# Nanobody design against a guanylate cyclase domain-containing protein from Apatococcus

The nanobody covered a surface of the target, an Apatococcus guanylate cyclase domain-containing protein, made up of one helix face, the end of another helix and the proline-rich loop that follows it. All structures and effects described here were computed, with predicted interfaces rather than experiments deciding each comparison.

Target sequence: MGSRGASVRSVTMAVLYARHAPGTLKASVMGLVDDEVTLVMTDIEGSTSLWEWNDKVMDQALTIHDSILRSMLGKHYGFEVTTEGDAFTMVFHDAIDAVHWALATQIALLQAPWPSPLLEHPKACEEWYEGEDGSHLLFRGIRVRMAINTGKPSCVSAHKVTRQLEYSGSVVELTEALTSLPSGGQVMLGALAAERVAGRLRDIVLMSSHKRRRLDAMRHVLVSGDISLLDGS

Starting nanobody: QVQLVESGGGLVQAGDSLRLSCAASGRTFDILFMGWFRQAPGKERERVASIYIAGGGTDYADSVKGRFTISRDNAKRTLYLQMNTLKPEDTAVYYCAAFLTDGNWYWGQGTQVTVSS

Here is the predicted structure of the unmutated complex.
């Protein structure tokens, strides 16, 4: 039984993770601790005022947002659970995959082809940080807040009619509560999620060496508990 | 991983039409967005026209609205820019660009369009 770490995974396990959401296979089939899942919840900061400002531009922006979040999901072994307006709920087998998805998605959102009128709006314009080593882009486009939390759901099922996955229990309630704490562009990890990735932060830095400037743009990553920002600042 | 090759540039007179093509090859199924950008001498690169793959929505710079039309042939994986009623201020190097699911932008080598008065 191997580690579920991001750097080591058998071909058979990768196929199972790609095809089956967490909690939908029996533990004996997978040979893993099957009760634990990692949830990610997102929403757009200031979305109500952006919709009121210009619903045509915001509709274009939401299409870009949804495309990026969904296209990144499969690469990181994530599954969409629900989407209510701009708020996504996603689930992952491994907390490190959720963190990789979140960081890659935040970087992609910064670089995305946002409509020009959106970038003139105060809630979506470019903002730069002037550090000792130069200028770093912090915000560009819509600003998405993300919360990542790990725990055991009390139930996992598929809705009889819609086939939509349903996760329940304190892990869901706690992740919802965490989602309101970060600002747009920030990723907050709950304590258990942070614990699961803490010994693996070196893997994140090494894997992204050619993306060092992108990691600087993620200076707003927050961690619940004792662990500070993932960029090590 | 994706290659973009522009063609169709050249020297034309004011009022003429020209059609640019951009052939995409490689990991083309990962493309989220394509567009045409241009850079005139001494100026910054600017967006001319764009198309969102997942909806076909288009966007144009104000300076080209009504004169330029962007389109895409999904079967041939080719992006087009139909440029009508060309003006000397349209003179620039035109670049095809794509934004992929890996979060990166990819650019063609550019094709020169020169509009003489």
């Amino acid at each position: 039984m191997g580690s579920r770490g991001a750097s080591v995974r058998s071909v058979t396990m990768a196929v199972l993770y790609a095809r089956h959401a967490p909690g939908t296979l029996k533990a004996s089939v997978m040979g893993l601790v099957d009760d634990e899942v990692t949830l990610v919840m997102t929403d757009i900061e200031g979305s109500t005022s952006l919709w009121e400002w210009n619903d045509k531009v915001m509709d274009q922006a939401l299409t870009i947002h949804d495309s990026i979040l969904r296209s990144m999901l499969g690469k990181h072994y994530g599954f969409e659970v629900t989407t209510e307006g701009d708020a996504f709920t996603m689930v992952f087998h491994d907390a490190i995959d959720a963190v990789h998805w979140a960081l890659a998605t935040q970087i992609a959102l910064l670089q995305a082809p946002w409509p020009s009128p959106l970038l003139e709006h105060p809630k979506a314009c470019e903002e730069w940080y002037e550090g000792e080593d130069g200028s770093h882009l912090l915000f560009r486009g819509i600003r998405v807040r993300m919360a990542i939390n790990t725990g055991k759901p009390s139930c996992v099922s598929a809705h009889k009619v819609t086939r939509q996955l349903e996760y329940s229990g304190s892990v869901v309630e706690l992740t919802e509560a965490l989602t309101s704490l970060p600002s747009g562009g920030q990723v907050m990890l709950g304590a258990l999620a942070a614990e699961r990735v803490a010994g693996r932060l070196r893997d994140i830095v090494l894997m992204s060496s050619h993306k060092r400037r992108r990691l600087d743009a993620m200076r707003h990553v927050l961690v619940s508990g004792d662990i500070s920002l993932l960029d090590g600042s | 991983q994706v290659q973009l090759v522009e063609s169709g540039g050249g020297l034309v007179q004011a009022g003429d039409s020209l059609r640019l093509s951009c052939a995409a090859s490689g990991r083309t199924f990962d493309i989220l967005f394509m567009g045409w950008f241009r850079q005139a001498p001494g100026k910054e690169r600017e967006r001319v026209a764009s198309i969102y793959i997942a909806g076909g929505g288009t966007d144009y710079a104000d300076s080209v609205k009504g004169r330029f039309t962007i389109s895409r042939d999904n079967a041939k994986r080719t992006l087009y820019l139909q440029m009508n009623t060309l003006k000397p201020e349209d003179t620039a190097v035109y670049y095809c660009a794509a934004f992929l699911t890996d979060g990166n932008w990819y650019w063609g080598q550019g094709t020169q369009v020169t509009v003489s008065s």

Residues are numbered sequentially along each chain, not by an antibody scheme. On the target, the helix face included Ile64, Ser67, Ile68, Ser71 and Lys75, the other helix carried Ala108 and Gln111, and the loop contained Pro113. The starting nanobody served as the first lead.

## 1. Leu32 to Val, Asp59 to Leu, Leu100 to Thr

In the binder, Leu32 of CDR1 rested on target Ile68, Asp59 of CDR2 grazed target Pro115 and Ser116, and Leu100 of CDR3 had no consistent partner. This candidate's predicted affinity probably sank below the current lead's. It had no reliable pose, and no single replacement could be blamed.

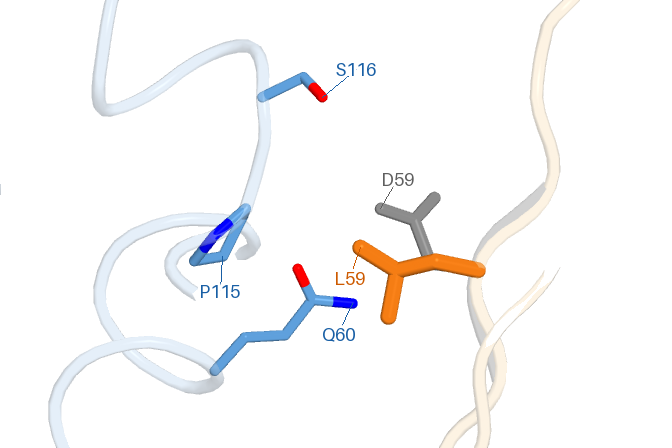
Asp59 to Leu is overlaid on the earlier pose near target Gln60, Pro115 and Ser116, with the old side chain gray, the new one orange and target residues blue. These views use one predicted model apiece and draw its polar contacts as dashes; the text follows the consensus of the predictions, so the two can differ.

## 2. Leu100 to Ala, Asn104 to Ser, Trp105 to Lys

Of these CDR3 residues, only Trp105 steadily engaged the target, lying against Pro113 and hydrogen bonding to the Gln111 backbone. The set underperformed the current lead in the prediction, and its placement was uncertain. Losing the indole, which offers both a flat face and a hydrogen bond donor, was a plausible cause, though never tested alone.

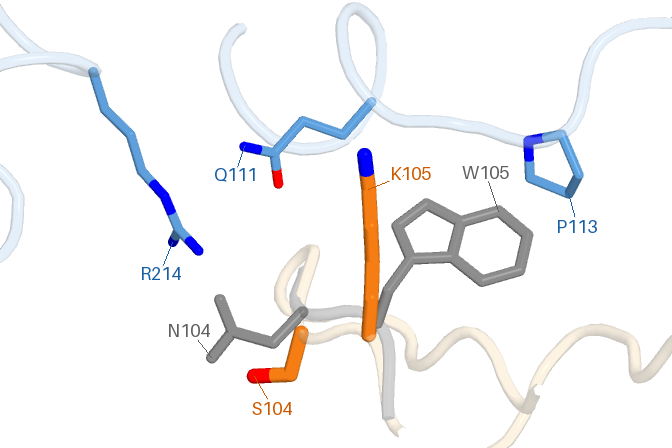
Trp105 to Lys and Asn104 to Ser are overlaid on the earlier pose with target Gln111, Pro113 and Arg214.

## 3. Tyr52 to Leu, Phe99 to Arg, Trp105 to Lys

Tyr52 in CDR2 brushed target Pro113, Phe99 in CDR3 pressed against target Ala108 and Gln111, and Trp105 met target Gln111 and Pro113. As a result of these replacements, computed affinity decreased. No dependable pose emerged. Removing three aromatic side chains while adding two positive charges may have suited this uncharged patch poorly.

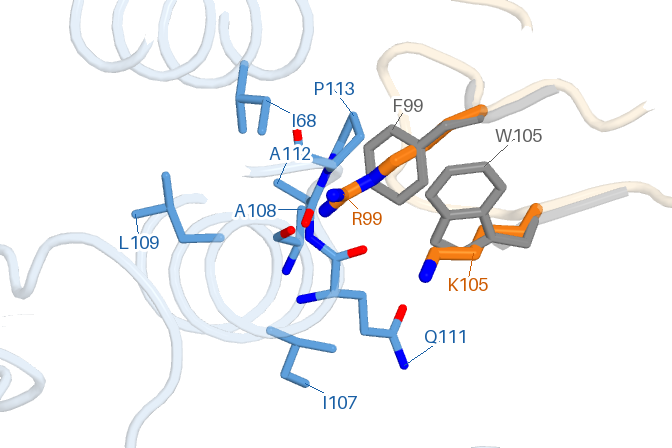
Phe99 to Arg and Trp105 to Lys are overlaid on the earlier pose near target Ile68, Ala108, Gln111 and Pro113.

## 4. Leu32 to Tyr, Phe33 to Ile, Asn104 to Ser

The CDR1 neighbors Leu32 and Phe33 sat on target Ile68 and Pro113 respectively, while Asn104 had no regular contact. After the replacements, expected affinity was lower. The complex was too uncertain for its contacts to explain why.

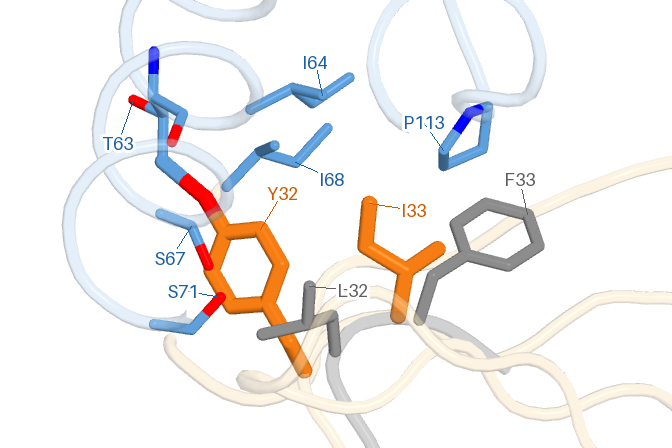
Leu32 to Tyr and Phe33 to Ile appear with target Ile64, Ser67, Ile68 and Pro113.

## 5. Phe33 to His

The ring of binder Phe33 lay against target Pro113. The histidine candidate's predicted affinity probably stayed level with the current lead's, and Phe33 was retained. The pose moved, but His33 still met Pro113, suggesting that a smaller, more polar aromatic ring could do the same job.

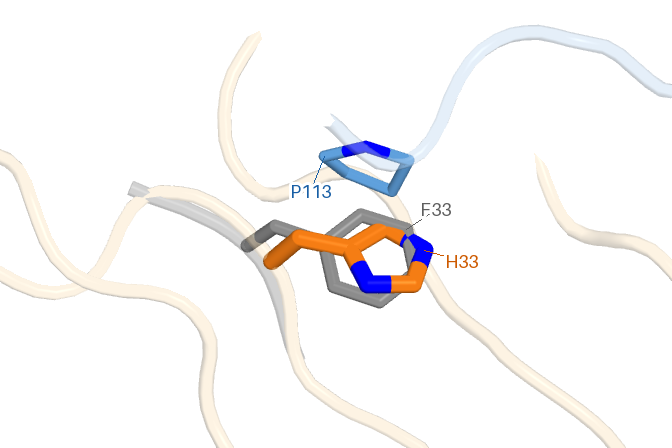
Phe33 to His is shown beside target Pro113.

## 6. Leu32 to Phe, Phe33 to Val, Tyr52 to Leu

Binder Leu32 contacted target Ile68, while Phe33 and, more faintly, Tyr52 touched target Pro113. This combination was predicted to underperform the current lead. It could not be placed with confidence. As in candidate 4, position 33 had lost its ring, but the accompanying replacements could equally have been responsible.

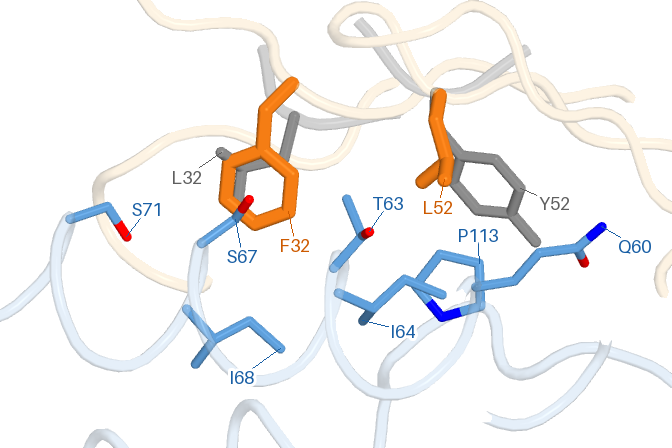
Tyr52 to Leu and Leu32 to Phe appear with target Gln60, Ile64, Ile68 and Pro113.

## 7. Leu100 to Thr

Binder Leu100 made no lasting target contact, although it lay between two CDR3 residues that did. As a result of Leu100 to Thr, modelled affinity increased, and this candidate became the current lead.

Thr100 had no steady partner either. The pose shifted, however: binder Thr101 gained a hydrogen bond to target Ser71, and Phe99 left target Ala108. The benefit was probably indirect, with the smaller, beta-branched side chain altering how CDR3 sat. The same replacement had been part of candidate 1, where its companions apparently masked its value.

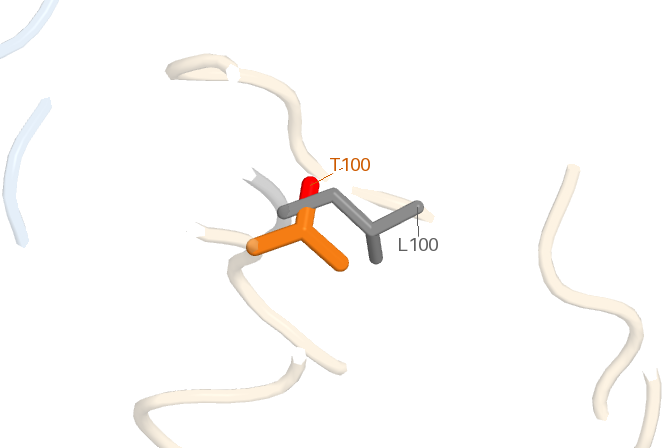
Leu100 to Thr is shown with no target residue near enough to draw.

## 8. Asp102 to Pro

In the new lead, Asp102 of CDR3 leaned on target Lys75. After Asp102 to Pro, predicted affinity was about the same, so the aspartate stayed. Pro102 only skimmed target Met72 and Ala108, which implied that an acid beside Lys75 was not essential.

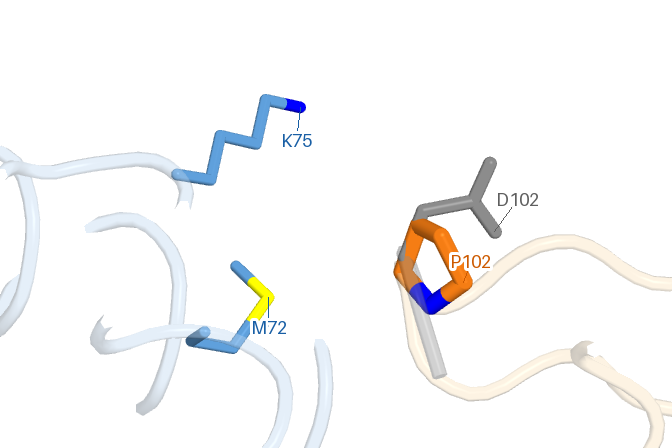
Asp102 to Pro appears with target Met72 and Lys75.

## 9. Asp59 to Leu

Binder Asp59 lightly touched target Ser116. The leucine candidate's computed affinity probably remained level with the current lead's, and it was not adopted.

In a shifted pose, Leu59 lay against target Pro113, Ser116 and Leu119, and binder Phe33 reached target Ile68, Ala108 and Gln111. Meanwhile, binder Tyr52 lost target Ile64, and Phe99 lost target Ala112 and Pro113. The gains and losses seemed to cancel.

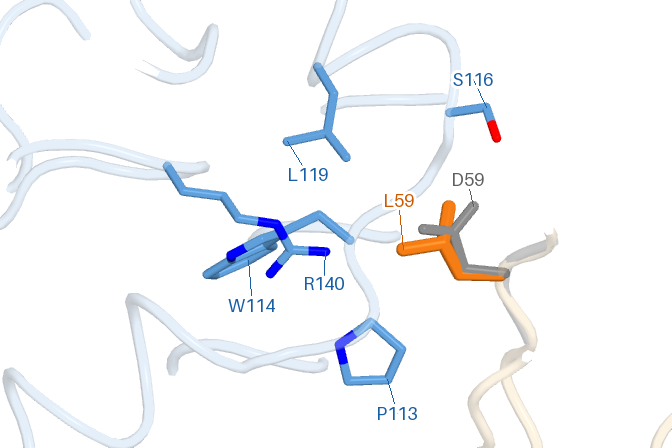
Asp59 to Leu is shown with the old binder overlaid on the new pose, near target Pro113, Ser116 and Leu119.

## 10. Asp59 to Gly

This replacement removed the same binder side chain, with its glancing contact to target Ser116. The candidate fell far short of the current lead in the prediction and had no trustworthy pose. So slight a contact did not explain the drop. Glycine's flexibility may have loosened the strand supporting CDR2, as leucine would not.

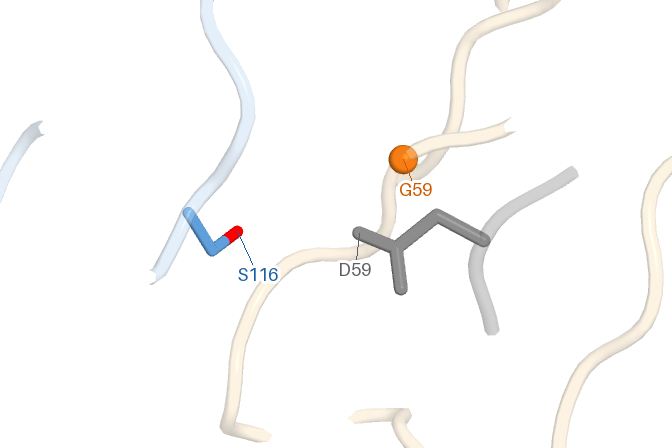
Asp59 to Gly is shown beside target Ser116.

## 11. Tyr52 to Asp

In the current lead, binder Tyr52 spanned target Ile64 and Pro113 and hydrogen bonded to the Pro113 backbone. As a result of Tyr52 to Asp, expected affinity decreased sharply. No reliable placement was found. A short, charged side chain probably could not bridge helix and loop, and would be costly to bury against nonpolar residues.

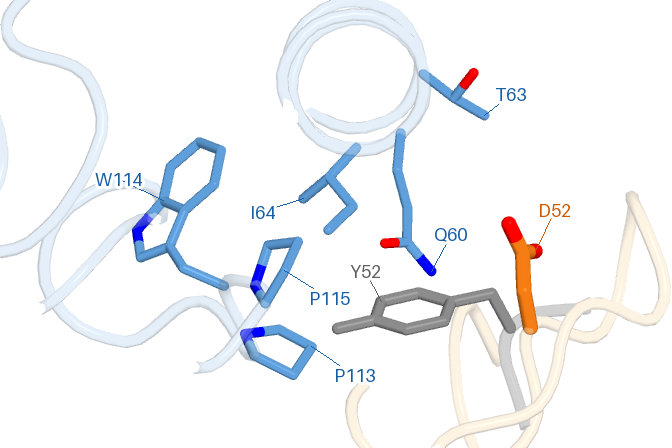
Tyr52 to Asp is overlaid on the earlier pose near target Gln60, Ile64, Pro113 and Trp114.

## 12. Leu32 to Phe

Binder Leu32 now rested on target Ser67. After Leu32 to Phe, modelled affinity was essentially unchanged, and the leucine was kept. Phe32 touched both Ser67 and Ile68 of the target, so the ring apparently fitted without bringing a net benefit.

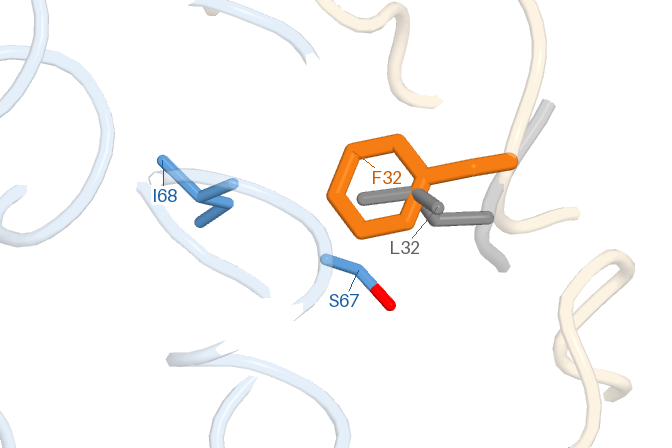
Leu32 to Phe appears with target Ser67 and Ile68.

## 13. Leu32 to Pro, Ala54 to His, Thr101 to Ser

Binder Leu32 contacted target Ser67, Ala54 in CDR2 grazed target Thr63, and Thr101 both touched and hydrogen bonded to target Ser71. This candidate's predicted affinity rose far above the current lead's, and all three replacements were carried forward.

Pro32 sat against target Ile64 and Ser67, while His54 only brushed Thr63 and Ser67. Ser101 kept the Ser71 bond and also met Ser67. Elsewhere, binder Phe29 settled on target Lys75, Asp30 hydrogen bonded to target Ser67, and framework Arg47 bonded to the target's Trp114 backbone. Proline may have shaped CDR1 to fit the helix, but the individual contributions were not separated.

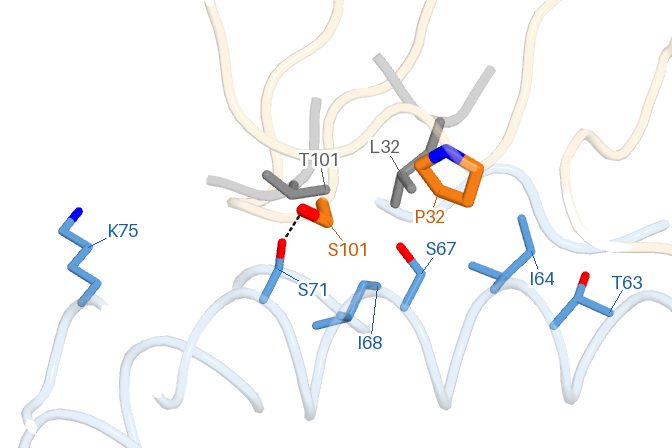
Thr101 to Ser and Leu32 to Pro appear with target Ile64, Ser67, Ser71 and Lys75.

## 14. Pro32 to Trp

Binder Pro32 lay on target Ile64 and Ser67. With tryptophan there, the candidate was predicted to underperform the current lead by a wide margin.

Trp32 reached target Ile64, Ile68 and Pro113 in an altered pose, and binder Tyr52 regained its bond to the Pro113 backbone. However, binder Phe29 left target Lys75, and Asp30 and Ser101 lost their bonds to the target serines. Added bulk, loss of proline's backbone constraint, or both probably disturbed the fit along the helix.

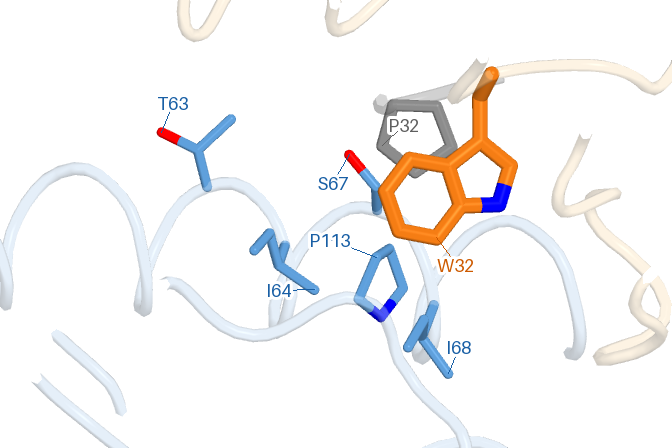
Pro32 to Trp appears with target Ile64, Ser67, Ile68 and Pro113.

## 15. Tyr52 to Leu

Binder Tyr52 now pressed against target Gln60 and Ile64. As a result of Tyr52 to Leu, computed affinity decreased greatly. Leu52 still touched both residues and added target Thr63, but binder Pro32 lost Ile64, and the hydrogen bonds from Asp30 to target Ser67 and from Arg47 to target Trp114 disappeared. The tyrosine likely helped seat the wider interface in a way leucine could not.

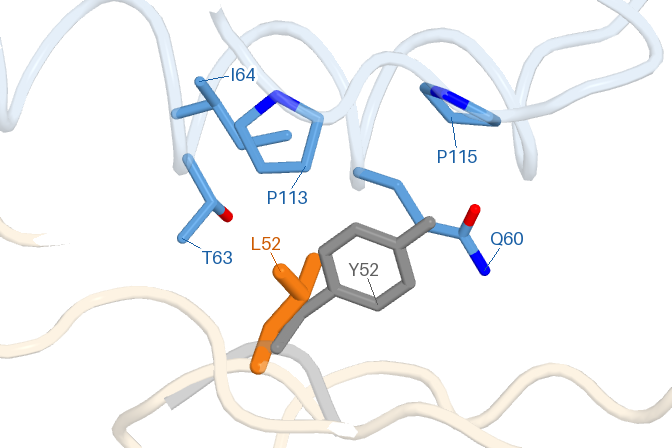
Tyr52 to Leu appears with target Gln60, Thr63, Ile64 and Pro113.

## The resulting design

The best design was candidate 13, which differed from the start by Leu32 to Pro, Ala54 to His, Leu100 to Thr and Thr101 to Ser. It was predicted to bind far better than the starting nanobody, with a confidently modelled interface.

Final sequence: QVQLVESGGGLVQAGDSLRLSCAASGRTFDIPFMGWFRQAPGKERERVASIYIHGGGTDYADSVKGRFTISRDNAKRTLYLQMNTLKPEDTAVYYCAAFTSDGNWYWGQGTQVTVSS

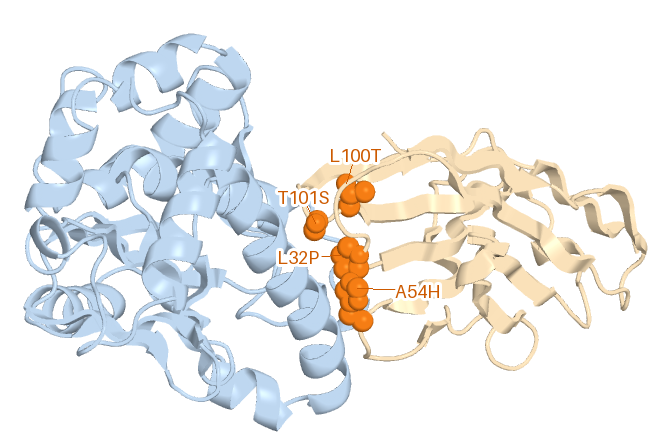
The whole final complex shows the target in pale blue and the binder in pale orange, with side chains that differ from the start as orange spheres.

## What the target wants from a binder

The predictions favored aromatic binder side chains around target Pro113: Phe33, Phe99 and Trp105, the last also bonding to the Gln111 backbone. Histidine served about equally at 33, while positions 99 and 105 were changed only in combinations. Tyrosine was strongly preferred over leucine or aspartate at binder position 52, beside target Gln60 and Ile64.

Along the helix, the favored design paired a compact Pro32 with short hydrogen bonding side chains, Asp30 and Ser101, facing target Ser67 and Ser71. Binder Phe29 on target Lys75, Arg47 at the Trp114 backbone and a backbone bond from Gly56 to target Gln60 completed the interface. Threonine was favored over leucine at binder position 100 despite making no steady contact.

The predictions argued against glycine at 59, tryptophan in place of Pro32 and, less directly, positive charges in place of the CDR3 aromatics. Extra local contact brought no predicted gain when it came at the expense of interactions elsewhere.